The starting design is an antibody Fv modelled against a Rieske domain-containing protein from Streptomyces.

Target sequence: MDQLLTTARTVRGYLTELLGPVEGARIDALLAGALARAAAGEDVGEEVAAVLGQRPDVLSLATSILADPDHRPPQVRAAWLSGDGEPVDAHRFVCAEGDYIWYRLDIGQRAPRCPTHGSVLVADGGTA

Starting design: VH: QVQLQESGPGLVKPSQTLSLTCSFSGFSLNTPFMKVGWIRQPSGKGLEWLAYIDYDGDTDYNPSLKSRLTISKDTSKNQVSLKITSVTAADTAVYFCARSRGIGFSYWGQGTLVTVSS VL: DIQMTQSTSSLSASVGDRVTITCRASQRIDVYLAWYQQKPGKAVKLLIYYALFLRSGVPSRFSGSGSGTDYTLTISSLQQEDFATYFCQQGYSLPLTFGQGTKLEIK

Structure prediction before any mutation:
Amino acid sequence: MDQLLTTARTVRGYLTELLGPVEGARIDALLAGALARAAAGEDVGEEVAAVLGQRPDVLSLATSILADPDHRPPQVRAAWLSGDGEPVDAHRFVCAEGDYIWYRLDIGQRAPRCPTHGSVLVADGGTA
Amino acid sequence: QVQLQESGPGLVKPSQTLSLTCSFSGFSLNTPFMKVGWIRQPSGKGLEWLAYIDYDGDTDYNPSLKSRLTISKDTSKNQVSLKITSVTAADTAVYFCARSRGIGFSYWGQGTLVTVSS
Amino acid sequence: DIQMTQSTSSLSASVGDRVTITCRASQRIDVYLAWYQQKPGKAVKLLIYYALFLRSGVPSRFSGSGSGTDYTLTISSLQQEDFATYFCQQGYSLPLTFGQGTKLEIK
Repeated sequence: MDQLLTTARTVRGYLTELLGPVEGARIDALLAGALARAAAGEDVGEEVAAVLGQRPDVLSLATSILADPDHRPPQVRAAWLSGDGEPVDAHRFVCAEGDYIWYRLDIGQRAPRCPTHGSVLVADGGTA
Repeated sequence: QVQLQESGPGLVKPSQTLSLTCSFSGFSLNTPFMKVGWIRQPSGKGLEWLAYIDYDGDTDYNPSLKSRLTISKDTSKNQVSLKITSVTAADTAVYFCARSRGIGFSYWGQGTLVTVSS
Repeated sequence: DIQMTQSTSSLSASVGDRVTITCRASQRIDVYLAWYQQKPGKAVKLLIYYALFLRSGVPSRFSGSGSGTDYTLTISSLQQEDFATYFCQQGYSLPLTFGQGTKLEIK
């Protein structure tokens, strides 16, 4: 069970909103590099934890994701409380390479491509 | 594999300087955000953080002991040293060195007992 | 300095029990907290960092929770190897400070 890495993959989609484009890109590059090495089998837990802890606002987002039963960011929870029903699996999108998780906040949002691989994100709702 | 090992004098007389060395392997102190620090535990008591030194050479000390503590590193030998001047019986403890990257000390040595006694 | 208080110094339990160990900070530390396990003659082990994140290799029966000033370490089904002393440590501000420990003993 690698809840830290799942948290890191989810945090990446909110870094620009949280930190602005320059600092968001810096933190994202550190996470992307660590996640790539994790995909190659390296134990990166301590490094990912150090990156998430560099900024209190990033750490707060990370701990909010981990504490949620479905590991959803608080932005998703707030949007759903504002009038949407419970999210369905089609609201969660993943990179097939396993390094990026993105949540749709409203029906008008188009899923971005994976920032590392350029790939189309796949809806994560019972995939085989 | 990450390992840390403390070495020290075992017995020190009051008013002398206590010198401790941490020898480590399996990591480099030059790794960004890496710290090596010292923590002590008097018999039957809690843990007390003493100091750490980071990859950039920045040092931080427990202010309650700051005037008596000096932490230094020798990167070429993978060693970190701690000196405590003017020791008293209150400095009798098991001394640990430990590595941190971020919050928390992820790897600890086994500890070395230092007794201050005349 | 931030004082870390573990209100229970000793706790007796049986294998299979759910055990909860608490830690309170004298001011907000906002998840800058680590949990450790200490056994006699063994190196201290880090279990949890940032109050919530389980370290790789630590059994999933261990979990952390809490926010602000109040934090909890839970062992969901106690095993024989879990009898040890447990410490919390804040990393919010210097000096780094530890709780006094909670010794978990076999009943």

Numbering is sequential along each chain, and binder residues are marked VH or VL. The Fv sits on a helical face of the target. From CDR-H3, VH Arg99 forms a salt bridge with target Glu46, and VH Ser106 hydrogen-bonds to the same residue. VH Arg101 lies against target Glu46 and Glu47, with a backbone hydrogen bond to the former.

The light chain covers a mostly nonpolar surface. VL Val31 and Tyr32 meet target Leu59, while VL Tyr49, Tyr50, Leu52 and Phe53 spread over target Leu4, Thr7, Ala49, Gly53, Leu59, Ala62, Thr63 and Leu66.

All structures here are computed, and each effect comes from comparing predicted interfaces, not from measurement.

## Round 1: VL position 53

The change VL p.Phe53Asn replaces a CDR-L2 ring that rests among target Leu4, Thr7, Ala62 and Leu66. In this model, it appears to leave the binder far worse at binding the target, and the start remains the working design.

The variant cannot be placed reliably, so its contacts are unknown. A small polar amide is probably a poor substitute for a phenyl ring on this leucine-lined patch.

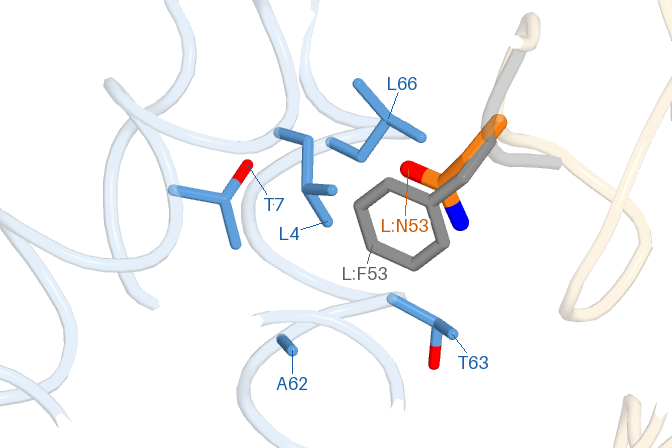
VL p.Phe53Asn is laid onto the starting pose beside target Leu4, Thr7, Ala62 and Leu66, with the old side chain gray, the new one orange and target residues blue. The close-ups each come from a single predicted structure, whose polar contacts are dashed; the text goes by what most predictions agree on, which may be fewer bonds.

## Round 2: VL positions 50 and 56

In VL p.Tyr50Ser/p.Ser56Asn, the outgoing tyrosine lies over target Ala49, Gly53 and Leu59, and the outgoing serine only grazes target Asp43. The predicted effect on binding is strongly unfavorable, and the pair is dropped.

No dependable pose emerges. Losing the tyrosine is the likelier cause, since a ring can cover the flat surface that alanine and glycine leave on a helix and serine cannot, but neither change is tested alone.

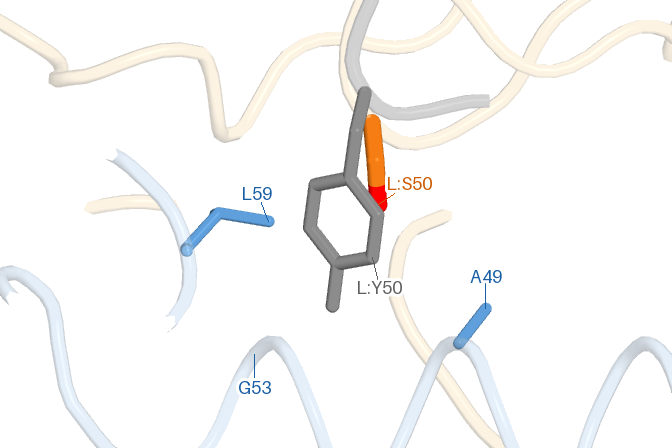
VL p.Tyr50Ser is shown with target Ala49, Gly53 and Leu59.

## Round 3: VL positions 49 and 50

VL p.Tyr49Phe/p.Tyr50Asn alters adjacent tyrosines. The first, a framework residue, contacts target Leu4 and Ala49, and the second covers target Ala49, Gly53 and Leu59. Introducing the pair is expected to lower binding sharply, so the working design stays as it is.

The model again leaves the binder's placement uncertain. Phenylalanine removes only a hydroxyl, whereas asparagine removes a ring. Together with round 2, this points to VL Tyr50 without isolating it.

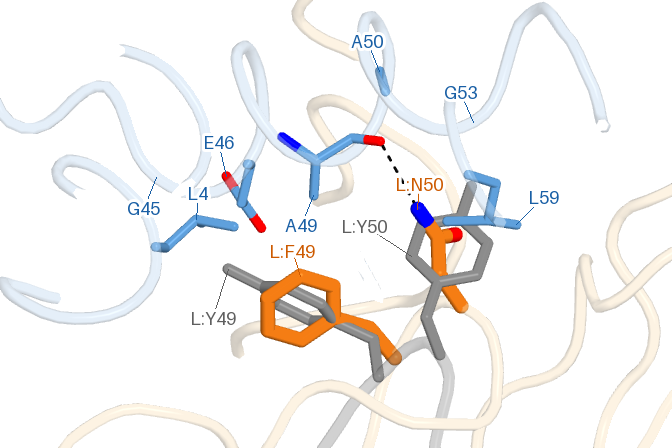
VL p.Tyr49Phe/p.Tyr50Asn is shown with target residues including Leu4, Ala49, Gly53 and Leu59.

## Round 4: VH position 101 and VL position 94

VH p.Arg101Asn/VL p.Leu94Pro replaces the arginine lying along target Glu46 and Glu47 and a CDR-L3 leucine with no consistent target contact. In this model, the pair appears to make the binder better at binding, and both changes enter the working design.

VH Asn101 hydrogen-bonds to target Glu46, while VL Pro94 makes no lasting contact. VH Ile103 now settles against target Glu46 and Ala49, and VL Arg55 gains a salt bridge to target Glu46, although VL Phe53 loses target Thr7. The gain may come from this closer fit around the glutamate, but it cannot be assigned to either change.

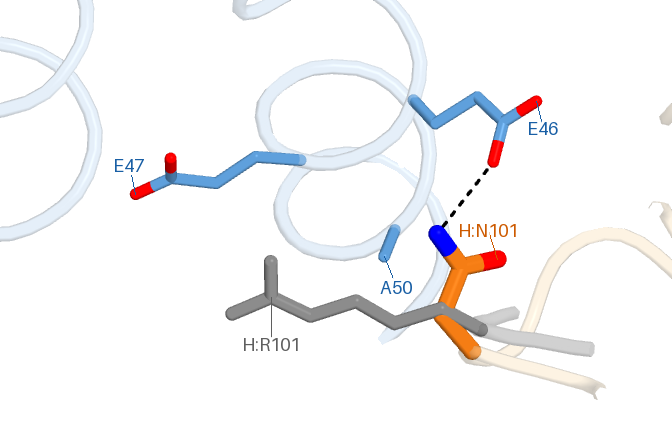
VH p.Arg101Asn is shown with target Glu46, Glu47 and Ala50.

## Round 5: VL position 32

VL p.Tyr32Arg replaces a CDR-L1 tyrosine that, in the working design, hydrogen-bonds to the backbone of target Gly53 and leans on target Leu59. Its computed effect on binding is roughly null, and the tyrosine stays.

Arginine keeps both contacts, plausibly because it too has a long nonpolar stretch ending in a hydrogen-bond donor. Elsewhere, VL Phe53 regains target Thr7 and VL Arg55 loses its salt bridge to target Glu46.

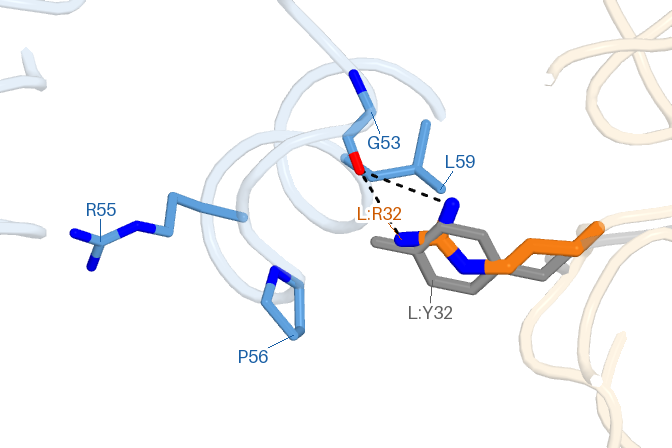
VL p.Tyr32Arg is shown with target Gly53, Arg55, Pro56 and Leu59.

## Round 6: serine at VH position 33

VH p.Phe33Ser removes a CDR-H1 ring that just brushes target Gln54. Introducing it is predicted to leave binding essentially intact, and it is not carried forward.

Serine has no persistent contact with the target. The ring apparently contributes little in this design, so there is little to lose.

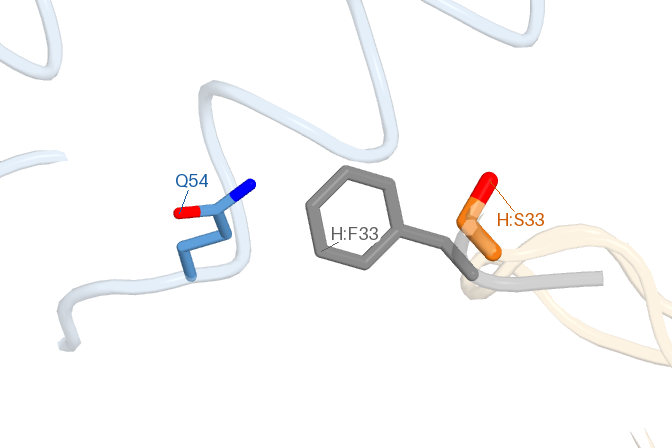
VH p.Phe33Ser is shown with target Gln54.

## Round 7: tyrosine at VH position 33

VH p.Phe33Tyr adds a hydroxyl to the same ring near target Gln54. In this model, the binder appears no better or worse at binding, and the working design keeps phenylalanine.

Tyrosine skims target Arg26, Leu30 and Gln54, probably too lightly to matter. Both replacements suggest a tolerant position at the rim of the interface.

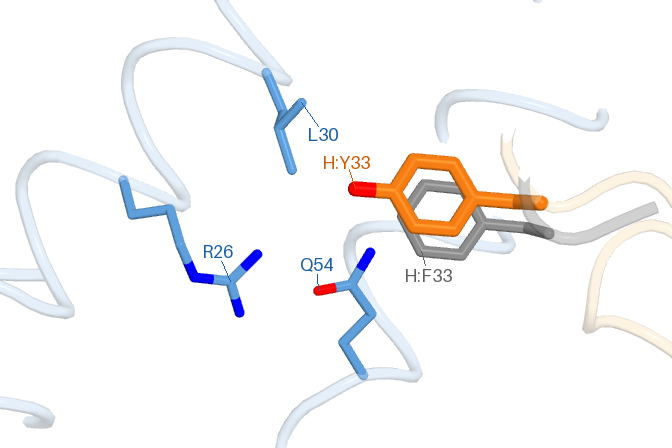
VH p.Phe33Tyr is shown with target Arg26, Leu30 and Gln54.

## Round 8: VH position 103

VH p.Ile103Met changes a CDR-H3 residue that sits against target Glu46, Ala49 and Ala50. The predicted effect on binding is favorable, and methionine joins the working design.

Methionine keeps target Glu46 and Ala49, while VH Asn101 takes up target Ala50 and hydrogen-bonds to the backbone of target Glu46. VH Phe33 also closes onto target Gln54. This single change earns the credit, perhaps because a flexible, unbranched side chain lets its neighbours seat better than β-branched isoleucine does.

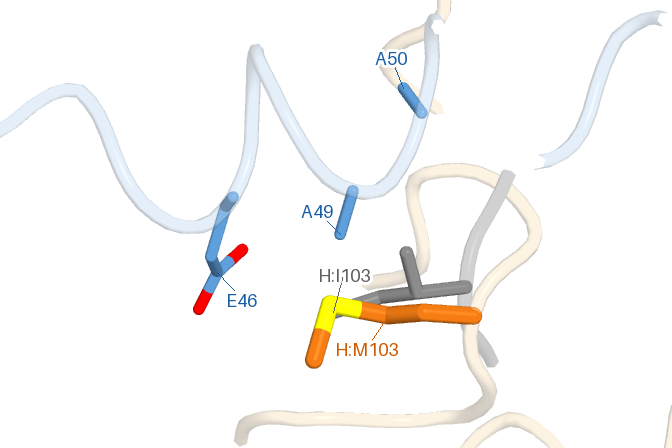
VH p.Ile103Met is shown with target Glu46, Ala49 and Ala50.

## Round 9: VH position 99 and VL position 32

VH p.Arg99Lys/VL p.Tyr32Val replaces an arginine salt-bridged to target Glu46 and a tyrosine that now covers target Gly53, Pro56 and Leu59, hydrogen-bonding to the glycine's backbone. Introducing the pair is expected to lower binding greatly, and neither change is kept.

Lysine preserves the salt bridge, but valine loses the hydrogen bond and scarcely reaches target Leu59. VL Tyr50 slips off target Gly53, and VH Met103 off target Glu46. New hydrogen bonds, from the VH Asn101 backbone to target Glu46 and from VH Tyr107 to target Asp43, do not compensate. Since the long arginine is tolerated at VL position 32, valine's short reach is the likelier problem, though lysine may contribute.

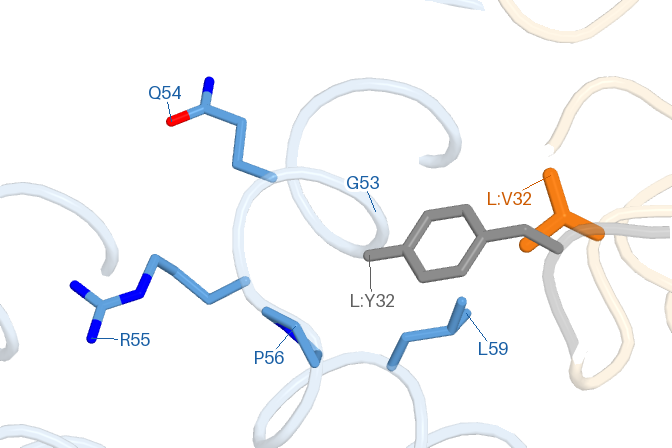
VL p.Tyr32Val is shown with target residues including Gly53, Pro56 and Leu59.

## Round 10: VH position 106 and VL position 30

VH p.Ser106Asp/VL p.Asp30Ser exchanges a serine hydrogen-bonded to target Glu46 and an aspartate in marginal contact with target Leu59. In this model, the pair appears to leave the binder much worse at binding, and the working design is unchanged.

The pose is too uncertain to read. Aspartate at VH position 106 would put a negative charge beside target Glu46, so repulsion is a reasonable explanation, although the VL change cannot be excluded.

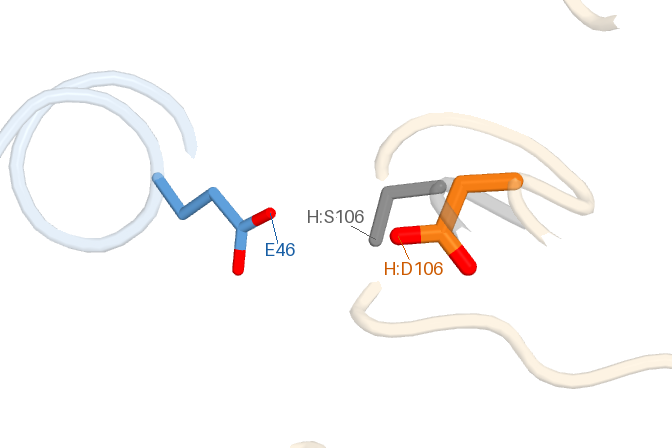
VH p.Ser106Asp is shown with target Glu46.

## Round 11: VH position 103 and VL position 32

In VH p.Met103Leu/VL p.Tyr32Leu, the outgoing methionine touches target Glu46 and Ala49. The tyrosine spans target Gly53, Pro56 and Leu59 and bonds to the glycine's backbone. The computed effect on binding is strongly unfavorable, and the pair is set aside.

There is no trustworthy structure to inspect. Leucine cannot supply the hydrogen bond that tyrosine and arginine make at VL position 32, and it brings branching back to VH position 103. Either could account for the loss.

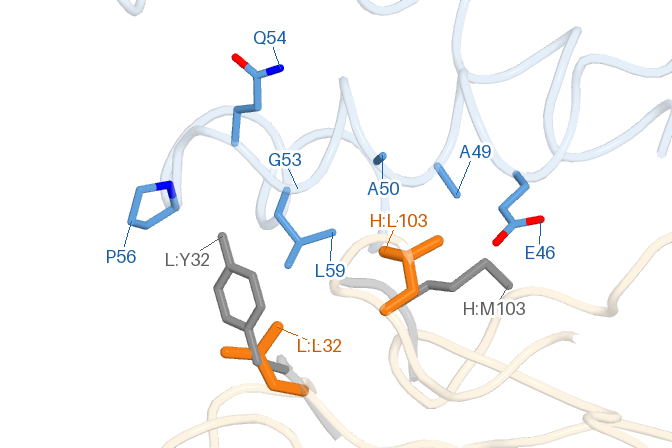
VH p.Met103Leu/VL p.Tyr32Leu is shown with target residues including Glu46, Ala49, Gly53, Pro56 and Leu59.

## Round 12: VH position 99 and VL position 49

VH p.Arg99His/VL p.Tyr49Val replaces an arginine paired with target Glu46 and the framework tyrosine resting on target Ala49. Introducing both is predicted to lower binding steeply, so the working design stands.

The model does not settle on a binding mode. Histidine is shorter than arginine and mostly uncharged at neutral pH, so it probably gives up the salt bridge, while valine offers less surface than tyrosine. Their separate costs are unknown.

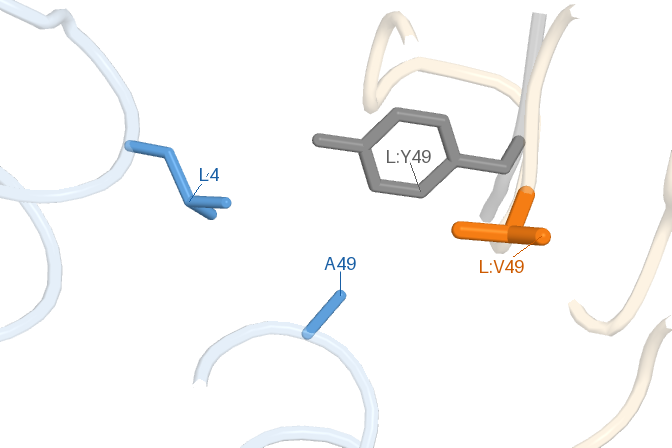
VL p.Tyr49Val is shown with target Leu4 and Ala49.

## Round 13: VL positions 31 and 50

VL p.Val31Trp/p.Tyr50Trp replaces a valine touching target Leu59 and Thr63 and the tyrosine over target Ala49, Gly53 and Leu59, which by now also hydrogen-bonds to the alanine's backbone. In this model, the binder appears far worse at binding, and neither tryptophan is retained.

New contacts cannot be assigned with confidence. Two bulky indoles may crowd the surface around target Leu59, and the tyrosine hydroxyl is lost as well.

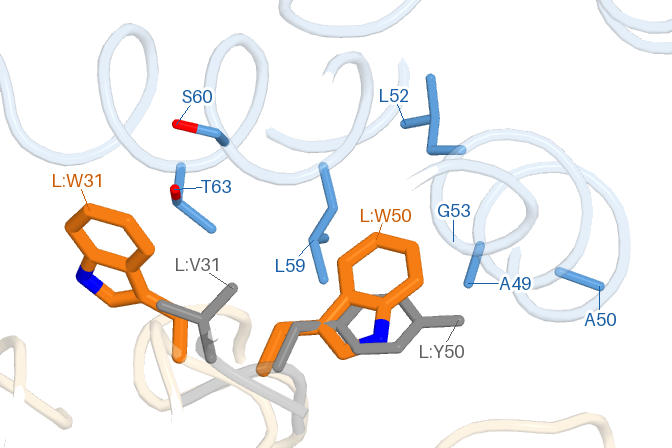
VL p.Val31Trp/p.Tyr50Trp is shown with target residues including Ala49, Gly53, Leu59 and Thr63.

## Round 14: VH position 101 and VL position 31

In VH p.Asn101Arg/VL p.Val31Thr, the outgoing asparagine touches target Glu46 and Ala50 and bonds to the glutamate's backbone. The valine contacts target Leu59 and Thr63. The predicted effect on binding is favorable, and both changes pass into the working design.

Arginine lies along target Glu46 and Glu47 and forms a salt bridge with the latter, while threonine keeps only target Thr63. VH Met103 gains target Gly45, VL Tyr49 regains target Leu4, and VH Phe33 leaves target Gln54.

The new salt bridge may help, but round 4 improves the prediction while removing this same arginine. Its value may depend on its surroundings, such as VH Met103, or the accompanying VL changes may drive both gains.

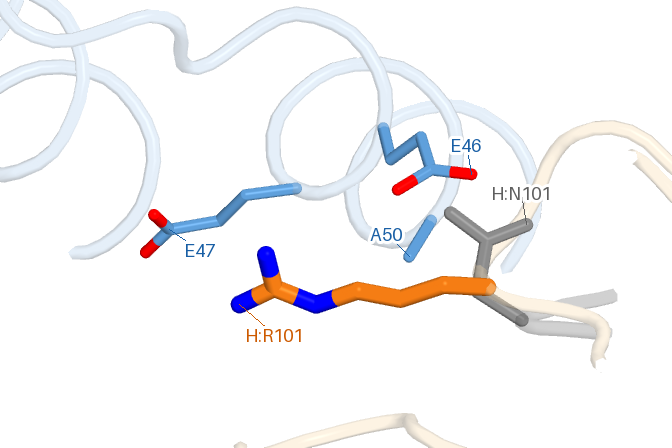
VH p.Asn101Arg is shown with target Glu46, Glu47 and Ala50.

## The resulting design

The working design after round 14 is the best of the series. It is predicted to bind far better than the start, with moderate confidence in the modelled interface. Its net changes are VH p.Ile103Met and VL p.Val31Thr/p.Leu94Pro.

Final design: VH: QVQLQESGPGLVKPSQTLSLTCSFSGFSLNTPFMKVGWIRQPSGKGLEWLAYIDYDGDTDYNPSLKSRLTISKDTSKNQVSLKITSVTAADTAVYFCARSRGMGFSYWGQGTLVTVSS VL: DIQMTQSTSSLSASVGDRVTITCRASQRIDTYLAWYQQKPGKAVKLLIYYALFLRSGVPSRFSGSGSGTDYTLTISSLQQEDFATYFCQQGYSPPLTFGQGTKLEIK

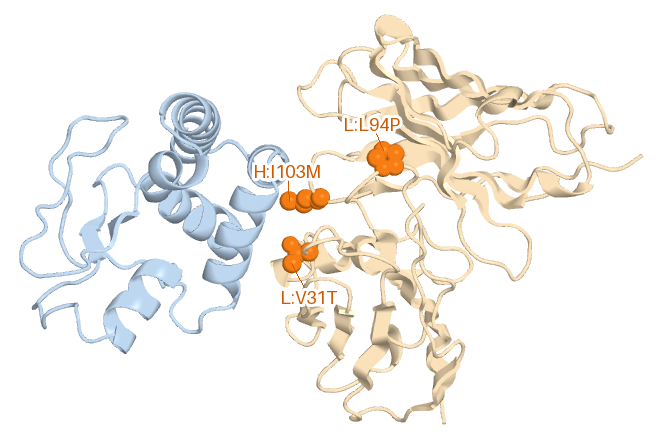
The final complex is shown with the target pale blue, the binder pale orange and side chains that differ from the start as orange spheres.

## What the target wants

At target Glu46 and Glu47, the predictions favor positive charges and hydrogen-bond donors, supplied here by VH Arg99, Ser106 and, in this setting, Arg101. Beside them, flexible methionine is preferred to isoleucine at VH position 103.

On the nonpolar helical surface, they favor aromatic side chains. The clearest case is VL Phe53, against target Leu4, Thr7 and Leu66. Paired changes also support keeping VL Tyr49 and Tyr50 around target Ala49. VL position 32 appears to need a long donor, tyrosine or arginine, that reaches the backbone of target Gly53 while covering target Leu59. A small residue suits VL position 31, and VH position 33 is tolerant where tested.

The predictions argue against replacing the VL rings with short side chains. With less certainty, because the changes come in pairs, they also argue against an acid beside target Glu46, loss of the charge at VH position 99, and tryptophans crowded around target Leu59.